# Mutating a nanobody against a HigA antidote protein

The surface this nanobody covers is built from helices and their connecting loops, with leucines and aromatic rings set among charged side chains. It belongs to the target, a HigA-family addiction module antidote protein from Dyella.

Target sequence: MQLDNTAPLRDPGVVLRDDYLRPLAWSTRDLAQSSGVPAWLLRRIMKGAPLHAEEAFRLGVALRTSPFYWLALQARYDLWRFECELAQD

Starting nanobody: QVQLQESGGGLEQPGGSLRLSCATSGVTSSISFLGWYRQAPGKQRELVATFMGPDKILYADFVEGRFTISRDNAKNTVYLQMNGLRPEDTAVYYCHATTPASGYEPLQHYWGQGTQVTVSS

Predicted structure:
Amino acid sequence: MQLDNTAPLRDPGVVLRDDYLRPLAWSTRDLAQSSGVPAWLLRRIMKGAPLHAEEAFRLGVALRTSPFYWLALQARYDLWRFECELAQD
Amino acid sequence: QVQLQESGGGLEQPGGSLRLSCATSGVTSSISFLGWYRQAPGKQRELVATFMGPDKILYADFVEGRFTISRDNAKNTVYLQMNGLRPEDTAVYYCHATTPASGYEPLQHYWGQGTQVTVSS
């Protein structure tokens, strides 16, 4: 997968906030209740903390995505960050 | 394309009731969320109630048991039974549906044109 370096990739927390919670007008509490992911962890993820398999599974069930959707977003972001680091030498 | 058509809005007195209906059509894949939002003048759109697939319903806190979402899959229709209406419930009510994300693209959102609910004071 070729990453696009002309625009920054969004980490999964940004995608969760901007592509899911905001368009759905759900609070963090709404998502915590529906997904079973603790609200404190959702807030950390939305601030940039990494998302792991348990969160990916629970968010996938609640938001009707593949569980792999969230893990792929995390992997894409991690690879993009690494490529940016390499470009700095 | 998913199309949504609301009906059933109107003018009511405090404590009164209304039943909103939303007919869905144009669905070629499954619907993920199906429900109701509202927007009062000068305010942001807010969740009222939504089905989260076949087994879960999410209600906003302000509903406080006064509204009930239901659906008839044979008629492709979702309903909002609104009881105990208050002046604060005055808003345009929108039917909302989503279809599943594909690849890295987010959920696709579909909105009706809205139906006005007015509760006199």

Every structure and binding effect here comes from computation, not experiment. Numbering is sequential along each chain, without an antibody scheme. All mutations are in the binder, and each candidate is compared with the baseline, the best design so far.

## 1. S32Y and L58T

Problem: Is S32Y with L58T a neutral change for binding?

Solution: No, it is predicted to be very detrimental. In the baseline, Ser32 in CDR1 lies against target Arg64, and Leu58 in CDR2 against target Trp26 and Asp30. The candidate has no reliable placement. Crowding by tyrosine or lost reach with threonine could be responsible, and neither is kept.

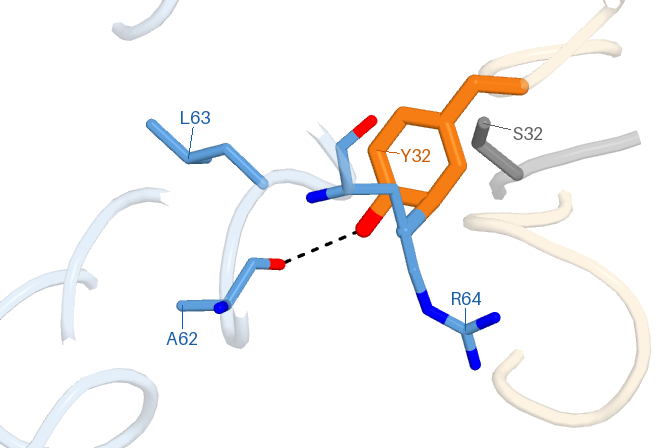
S32Y is shown with the old side chain gray, the new one orange, and target Ala62, Leu63 and Arg64 blue. These views use one predicted model apiece and draw its polar contacts as dashes; the text counts only contacts that most of the models share.

## 2. F33V and L58P

Problem: Does binding survive F33V with L58P intact?

Solution: No, predicted binding weakens sharply, and the baseline stays. Phe33 in CDR1 spans target Leu24, Trp26, Leu63 and Arg64, a largely hydrophobic patch. Valine may underfill it, while proline may distort the binder's backbone beside target Trp26. Either could explain why no convincing complex emerges.

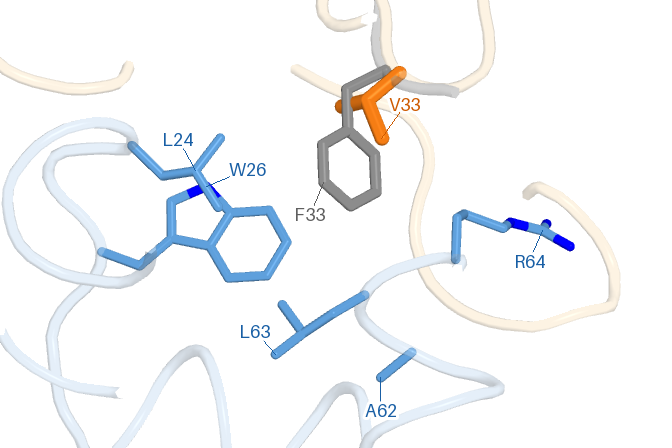
F33V is overlaid on the baseline pose near target Leu24, Trp26 and Leu63.

## 3. K56D and H109L

Problem: Which word fits binding with K56D and H109L: stronger or weaker?

Solution: Much weaker, by prediction, so both are dropped. Lys56 in CDR2 hydrogen-bonds to the backbone of target Ser34, and His109 in CDR3 rests on target Pro23 and Leu24. One mutation reverses a charge and the other removes a polar ring, but the uncertain pose cannot tell us which matters.

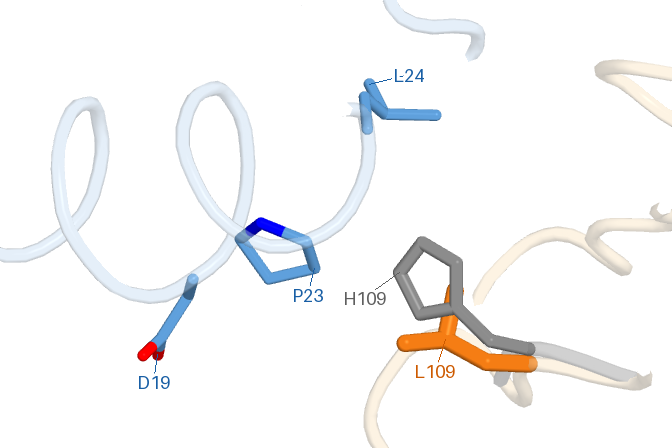
H109L is laid onto the baseline pose beside target Asp19, Pro23 and Leu24.

## 4. F33V

Problem: Is F33V alone likely to hurt the interaction?

Solution: Yes, it is expected to hurt badly, and we discard it. This mutation suffices to leave the binder without a dependable pose. A short, branched valine probably cannot bridge target Leu24, Trp26 and Leu63 as the broad phenyl ring does, although both are hydrophobic.

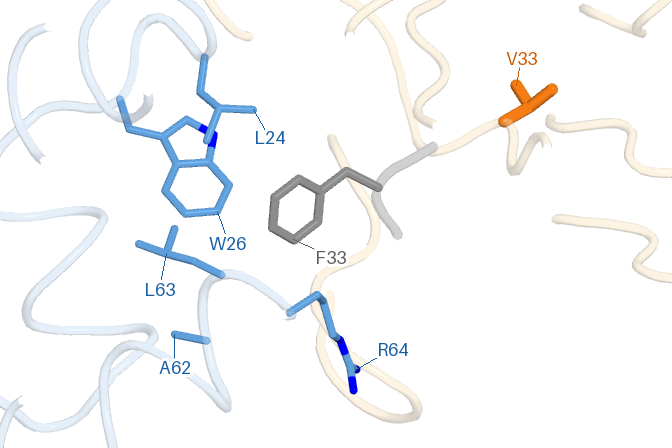
F33V is superimposed on the baseline pose among target Leu24, Trp26, Leu63 and Arg64.

## 5. S32D and F33Y

Problem: Should we prioritize S32D with F33Y when choosing binders to make?

Solution: No, computed binding falls steeply, and the baseline stands. Aspartate might seem a natural partner for target Arg64, which binder Ser32 touches, yet no trustworthy pose results. Tyrosine keeps the ring of binder Phe33 but adds a hydroxyl, which may be costly to bury.

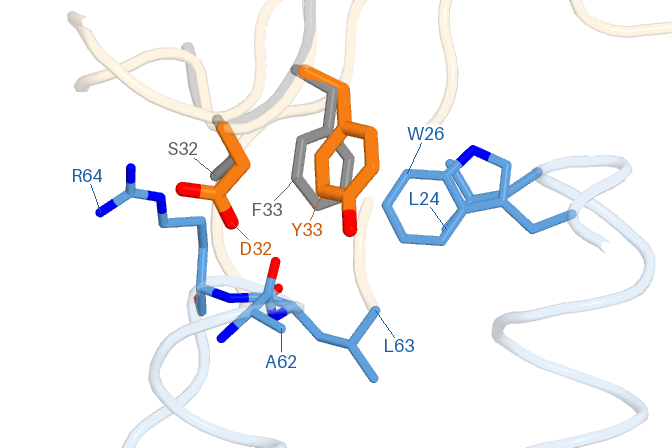
F33Y and S32D are overlaid on the baseline pose near target Trp26, Leu63 and Arg64.

## 6. F33P

Problem: Is F33P neutral as far as binding goes?

Solution: No, the predicted harm is large, so Phe33 stays in the binder. Proline removes the aromatic face that meets target Leu24 and Trp26 and also restricts the backbone. Both effects may contribute to the candidate's unresolved placement.

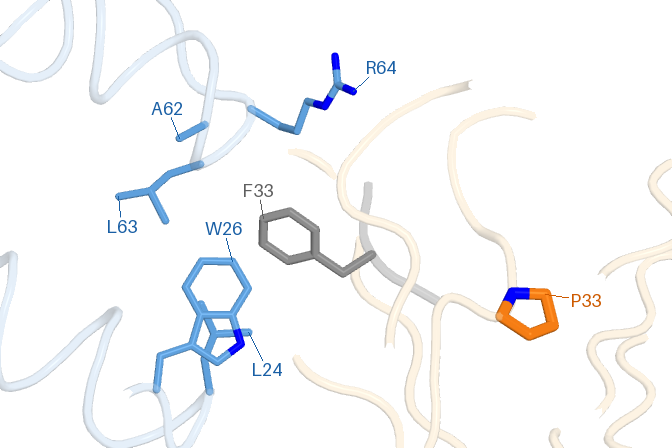
F33P is set on the baseline pose beside target Leu24, Trp26 and Leu63.

## 7. D55H and Y104W

Problem: Does binding come through D55H and Y104W intact?

Solution: Yes, and it is predicted to improve. Tyr104 in CDR3 contacts target Ala72 and Arg76; tryptophan keeps both and also reaches target Leu73. Position 55 in CDR2 has no steady contact before or after. The larger ring is thus the likelier cause, though it is not tested alone. Both mutations enter the baseline.

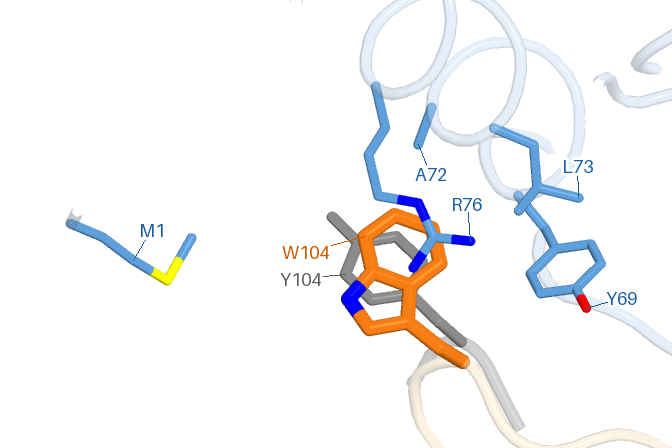
Y104W appears with target Tyr69, Ala72, Leu73 and Arg76.

## 8. F33Y and G103D

Problem: Stronger or weaker: what do F33Y and G103D make of binding?

Solution: Far weaker in the model, so neither is retained. The pose is uncertain. Tyrosine again brings a hydroxyl toward the target's hydrophobic patch, while aspartate adds charge and bulk where Gly103 in CDR3 only grazes target Tyr69. F33Y is suspect, but both candidates carrying it have another mutation too.

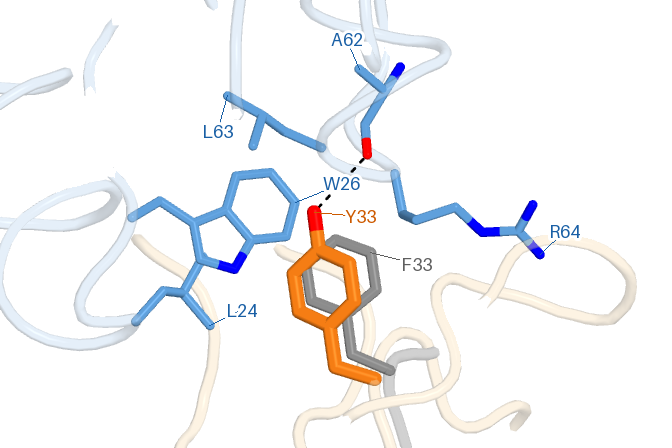
F33Y is shown among target Leu24, Trp26, Leu63 and Arg64.

## 9. P106D and H109I

Problem: Would you expect P106D with H109I to hurt the interaction?

Solution: Yes, severely, according to the prediction, and the baseline holds. Pro106 in CDR3 sits against target Asp19, so an aspartate there could meet like-charge repulsion. Isoleucine may also fit target Pro23 and Leu24 less well than the flat histidine. No credible pose is available to settle the matter.

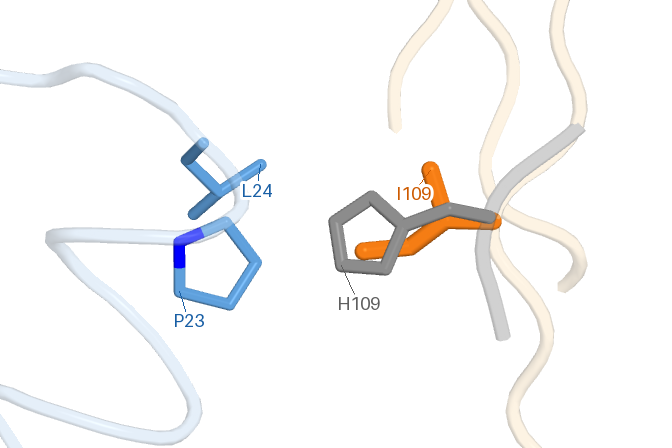
H109I is overlaid on the baseline pose next to target Pro23 and Leu24.

## 10. L58S

Problem: Does L58S deserve priority?

Solution: No, predicted binding drops a long way, and we set it aside. Binder Leu58 covers target Trp26 and Asp30, and with serine the complex cannot be placed reliably. A small polar group presumably cannot replace leucine's nonpolar surface against the indole ring, a reading that also fits the threonine and proline candidates.

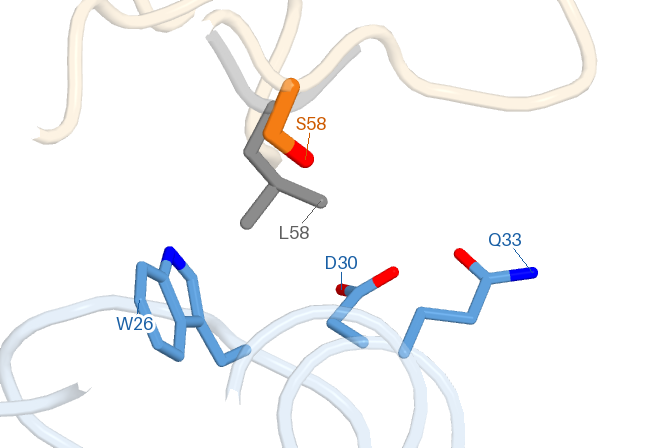
L58S appears beside target Trp26, Asp30 and Gln33.

## 11. T50A

Problem: Can T50A pass as a neutral change?

Solution: No, it is computed to be highly detrimental and is dropped. Thr50 in CDR2 merely brushes target Trp26, and alanine makes no steady contact. Yet binder Ser32 and Phe33 also lose target Arg64, and framework Tyr37 loses a hydrogen bond to target Trp26. Threonine may therefore support the arrangement of its neighbours.

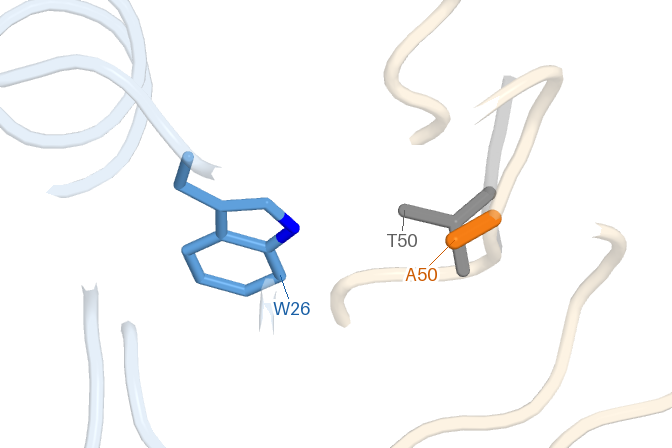
T50A is shown next to target Trp26.

## 12. L107W

Problem: Does binding survive L107W unharmed?

Solution: No, modelled binding weakens greatly, leaving the baseline unchanged. Leu107 in CDR3 nestles against target Tyr20 and Leu24, whereas the tryptophan candidate finds no well-defined pose. Its fused rings may be too bulky for this space.

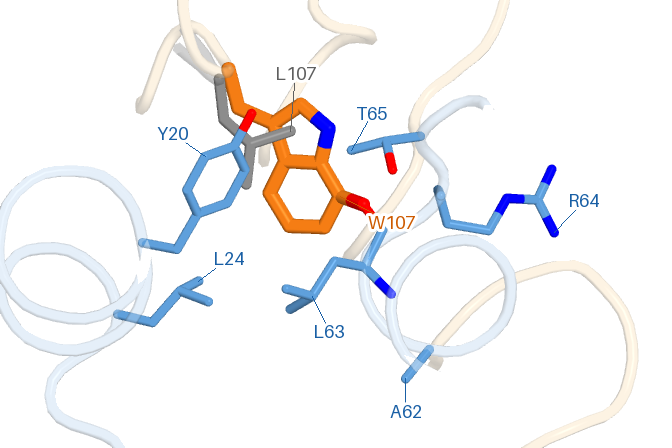
L107W appears among target Tyr20, Leu24, Leu63 and Arg64.

## 13. P100T

Problem: Is binding stronger or weaker with P100T?

Solution: Stronger, by prediction, and this becomes the baseline. Either residue at this CDR3 position only skims target Arg64, so the local contact does not explain the gain.

Elsewhere, binder Gly103 gains a backbone-to-backbone hydrogen bond with target Ser66. Binder Trp104 trades target Ala72 and Leu73 for Ser66 and Phe68, and binder Phe33 loses target Leu63. Removing proline's constraint plausibly lets the loop settle differently.

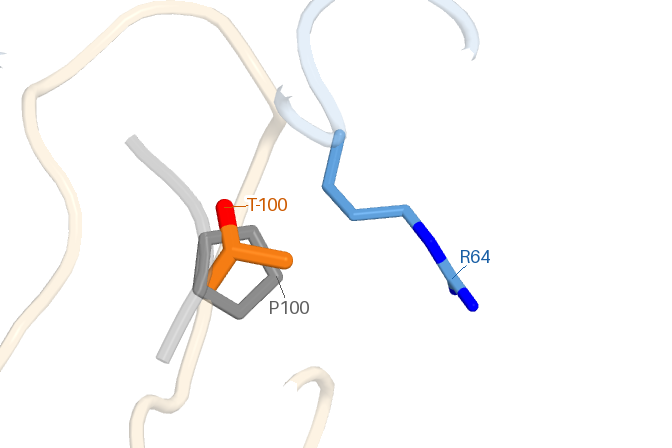
P100T is shown beside target Arg64.

## 14. L58S and L107F

Problem: Are L58S and L107F together likely to damage the interaction?

Solution: Yes, the expected damage is large, and the pair is rejected. In the baseline, binder Leu58 meets target Trp26, Asp30 and Gln33, and binder Leu107 meets target Leu24. The candidate's placement is unreliable. Since L58S fares very poorly alone, we learn little about the phenylalanine.

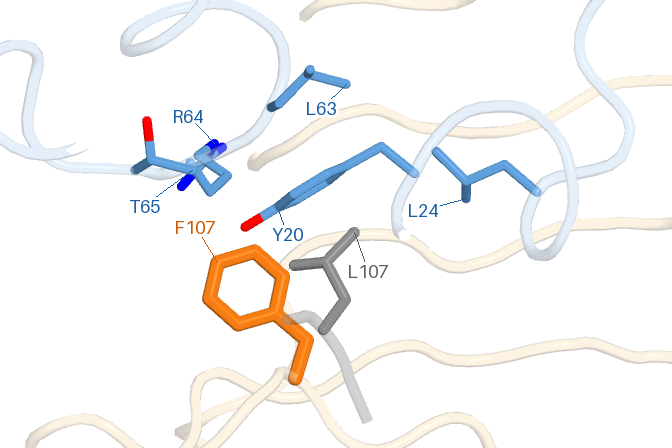
L107F is laid onto the baseline pose near target Tyr20, Leu24 and Leu63.

## 15. G103F and H109K

Problem: Should G103F with H109K be among the first binders we make?

Solution: No, computed binding plunges, and we keep the baseline. Binder Gly103 now bonds to the backbone of target Ser66, a close approach that a phenyl ring could obstruct. Lysine replaces histidine with a flexible, charged chain beside nonpolar target Pro23 and Leu24. Without a secure pose, both explanations remain open.

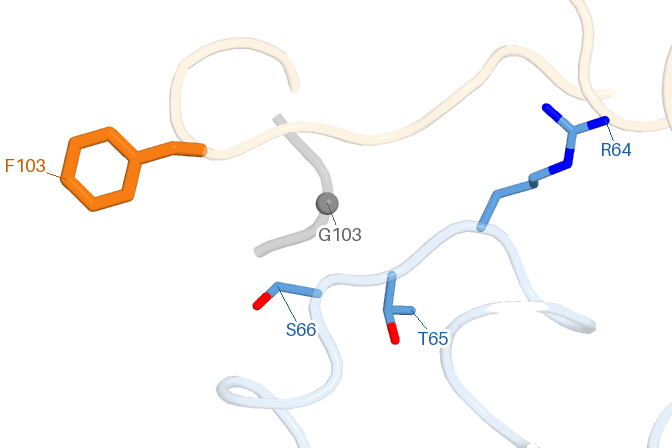
G103F is overlaid on the baseline pose by target Arg64, Thr65 and Ser66.

## 16. T98E

Problem: Is T98E neutral for binding?

Solution: No, it carries a heavy predicted penalty and is not adopted. Thr98 in CDR3 has only glancing contact with target Leu24, but glutamate leaves no convincing complex. A longer, charged side chain is probably hard to accommodate so near the hydrophobic patch.

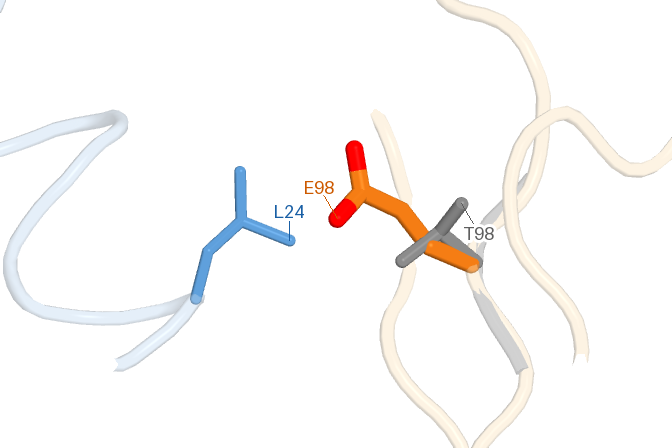
T98E is superimposed on the baseline pose beside target Leu24.

## 17. A101I and L107F

Problem: Does binding remain intact with A101I and L107F?

Solution: Yes, and the prediction improves, so both are kept. Where binder Leu107 contacts target Leu24, phenylalanine reaches target Tyr20, Leu24, Leu63 and Arg64, although binder Phe33 loses target Arg64. Position 101 in CDR3 has no steady contact either way. Phenylalanine may fill a space that tryptophan overfills, but a contribution from A101I cannot be excluded.

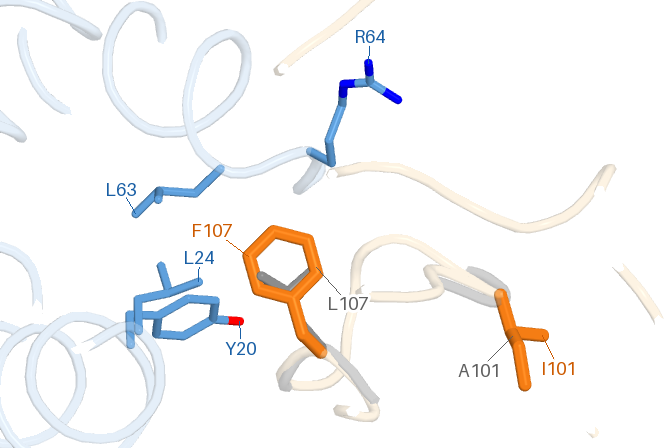
L107F and A101I appear with target Tyr20, Leu24, Leu63 and Arg64.

## What the target wants from a binder

The best design is candidate 17, which carries D55H, P100T, A101I, Y104W and L107F. Its interface is confidently modelled, and its predicted binding is far better than the starting nanobody's.

Final sequence: QVQLQESGGGLEQPGGSLRLSCATSGVTSSISFLGWYRQAPGKQRELVATFMGPHKILYADFVEGRFTISRDNAKNTVYLQMNGLRPEDTAVYYCHATTTISGWEPFQHYWGQGTQVTVSS

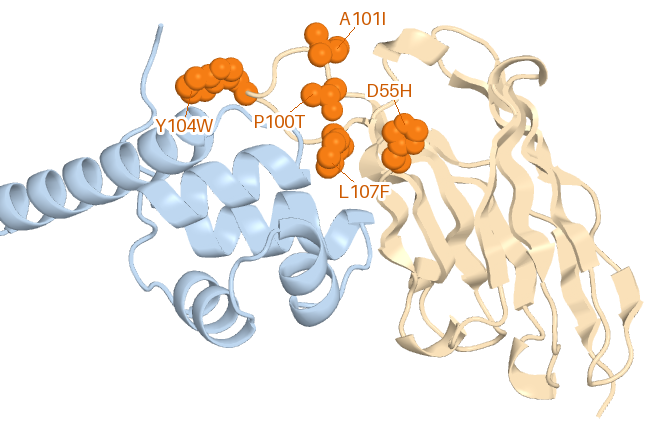
The final complex shows the target in pale blue and the binder in pale orange, with mutated side chains as orange spheres.

The predictions favor hydrophobic cover over target Leu24 and Trp26, supplied by phenylalanine at binder positions 33 and 107 and leucine at 58, alongside Met52 and His109. Polar contacts surround this core: binder Tyr37 and Lys56 hydrogen-bond to the target's backbone, and binder Asp61 forms a salt bridge with target Arg29. In CDR3, they favor threonine over proline at 100, in a loop where Gly103 meets the backbone of target Ser66 and a large aromatic at 104 lies against target Phe68 and Tyr69.

They argue against shrinking binder Phe33, Thr50 or Leu58, placing glutamate at 98, or enlarging 107 to tryptophan. Tyrosine at 33 and replacements at 103 or 109 also look unfavorable, though only on the evidence of paired mutations.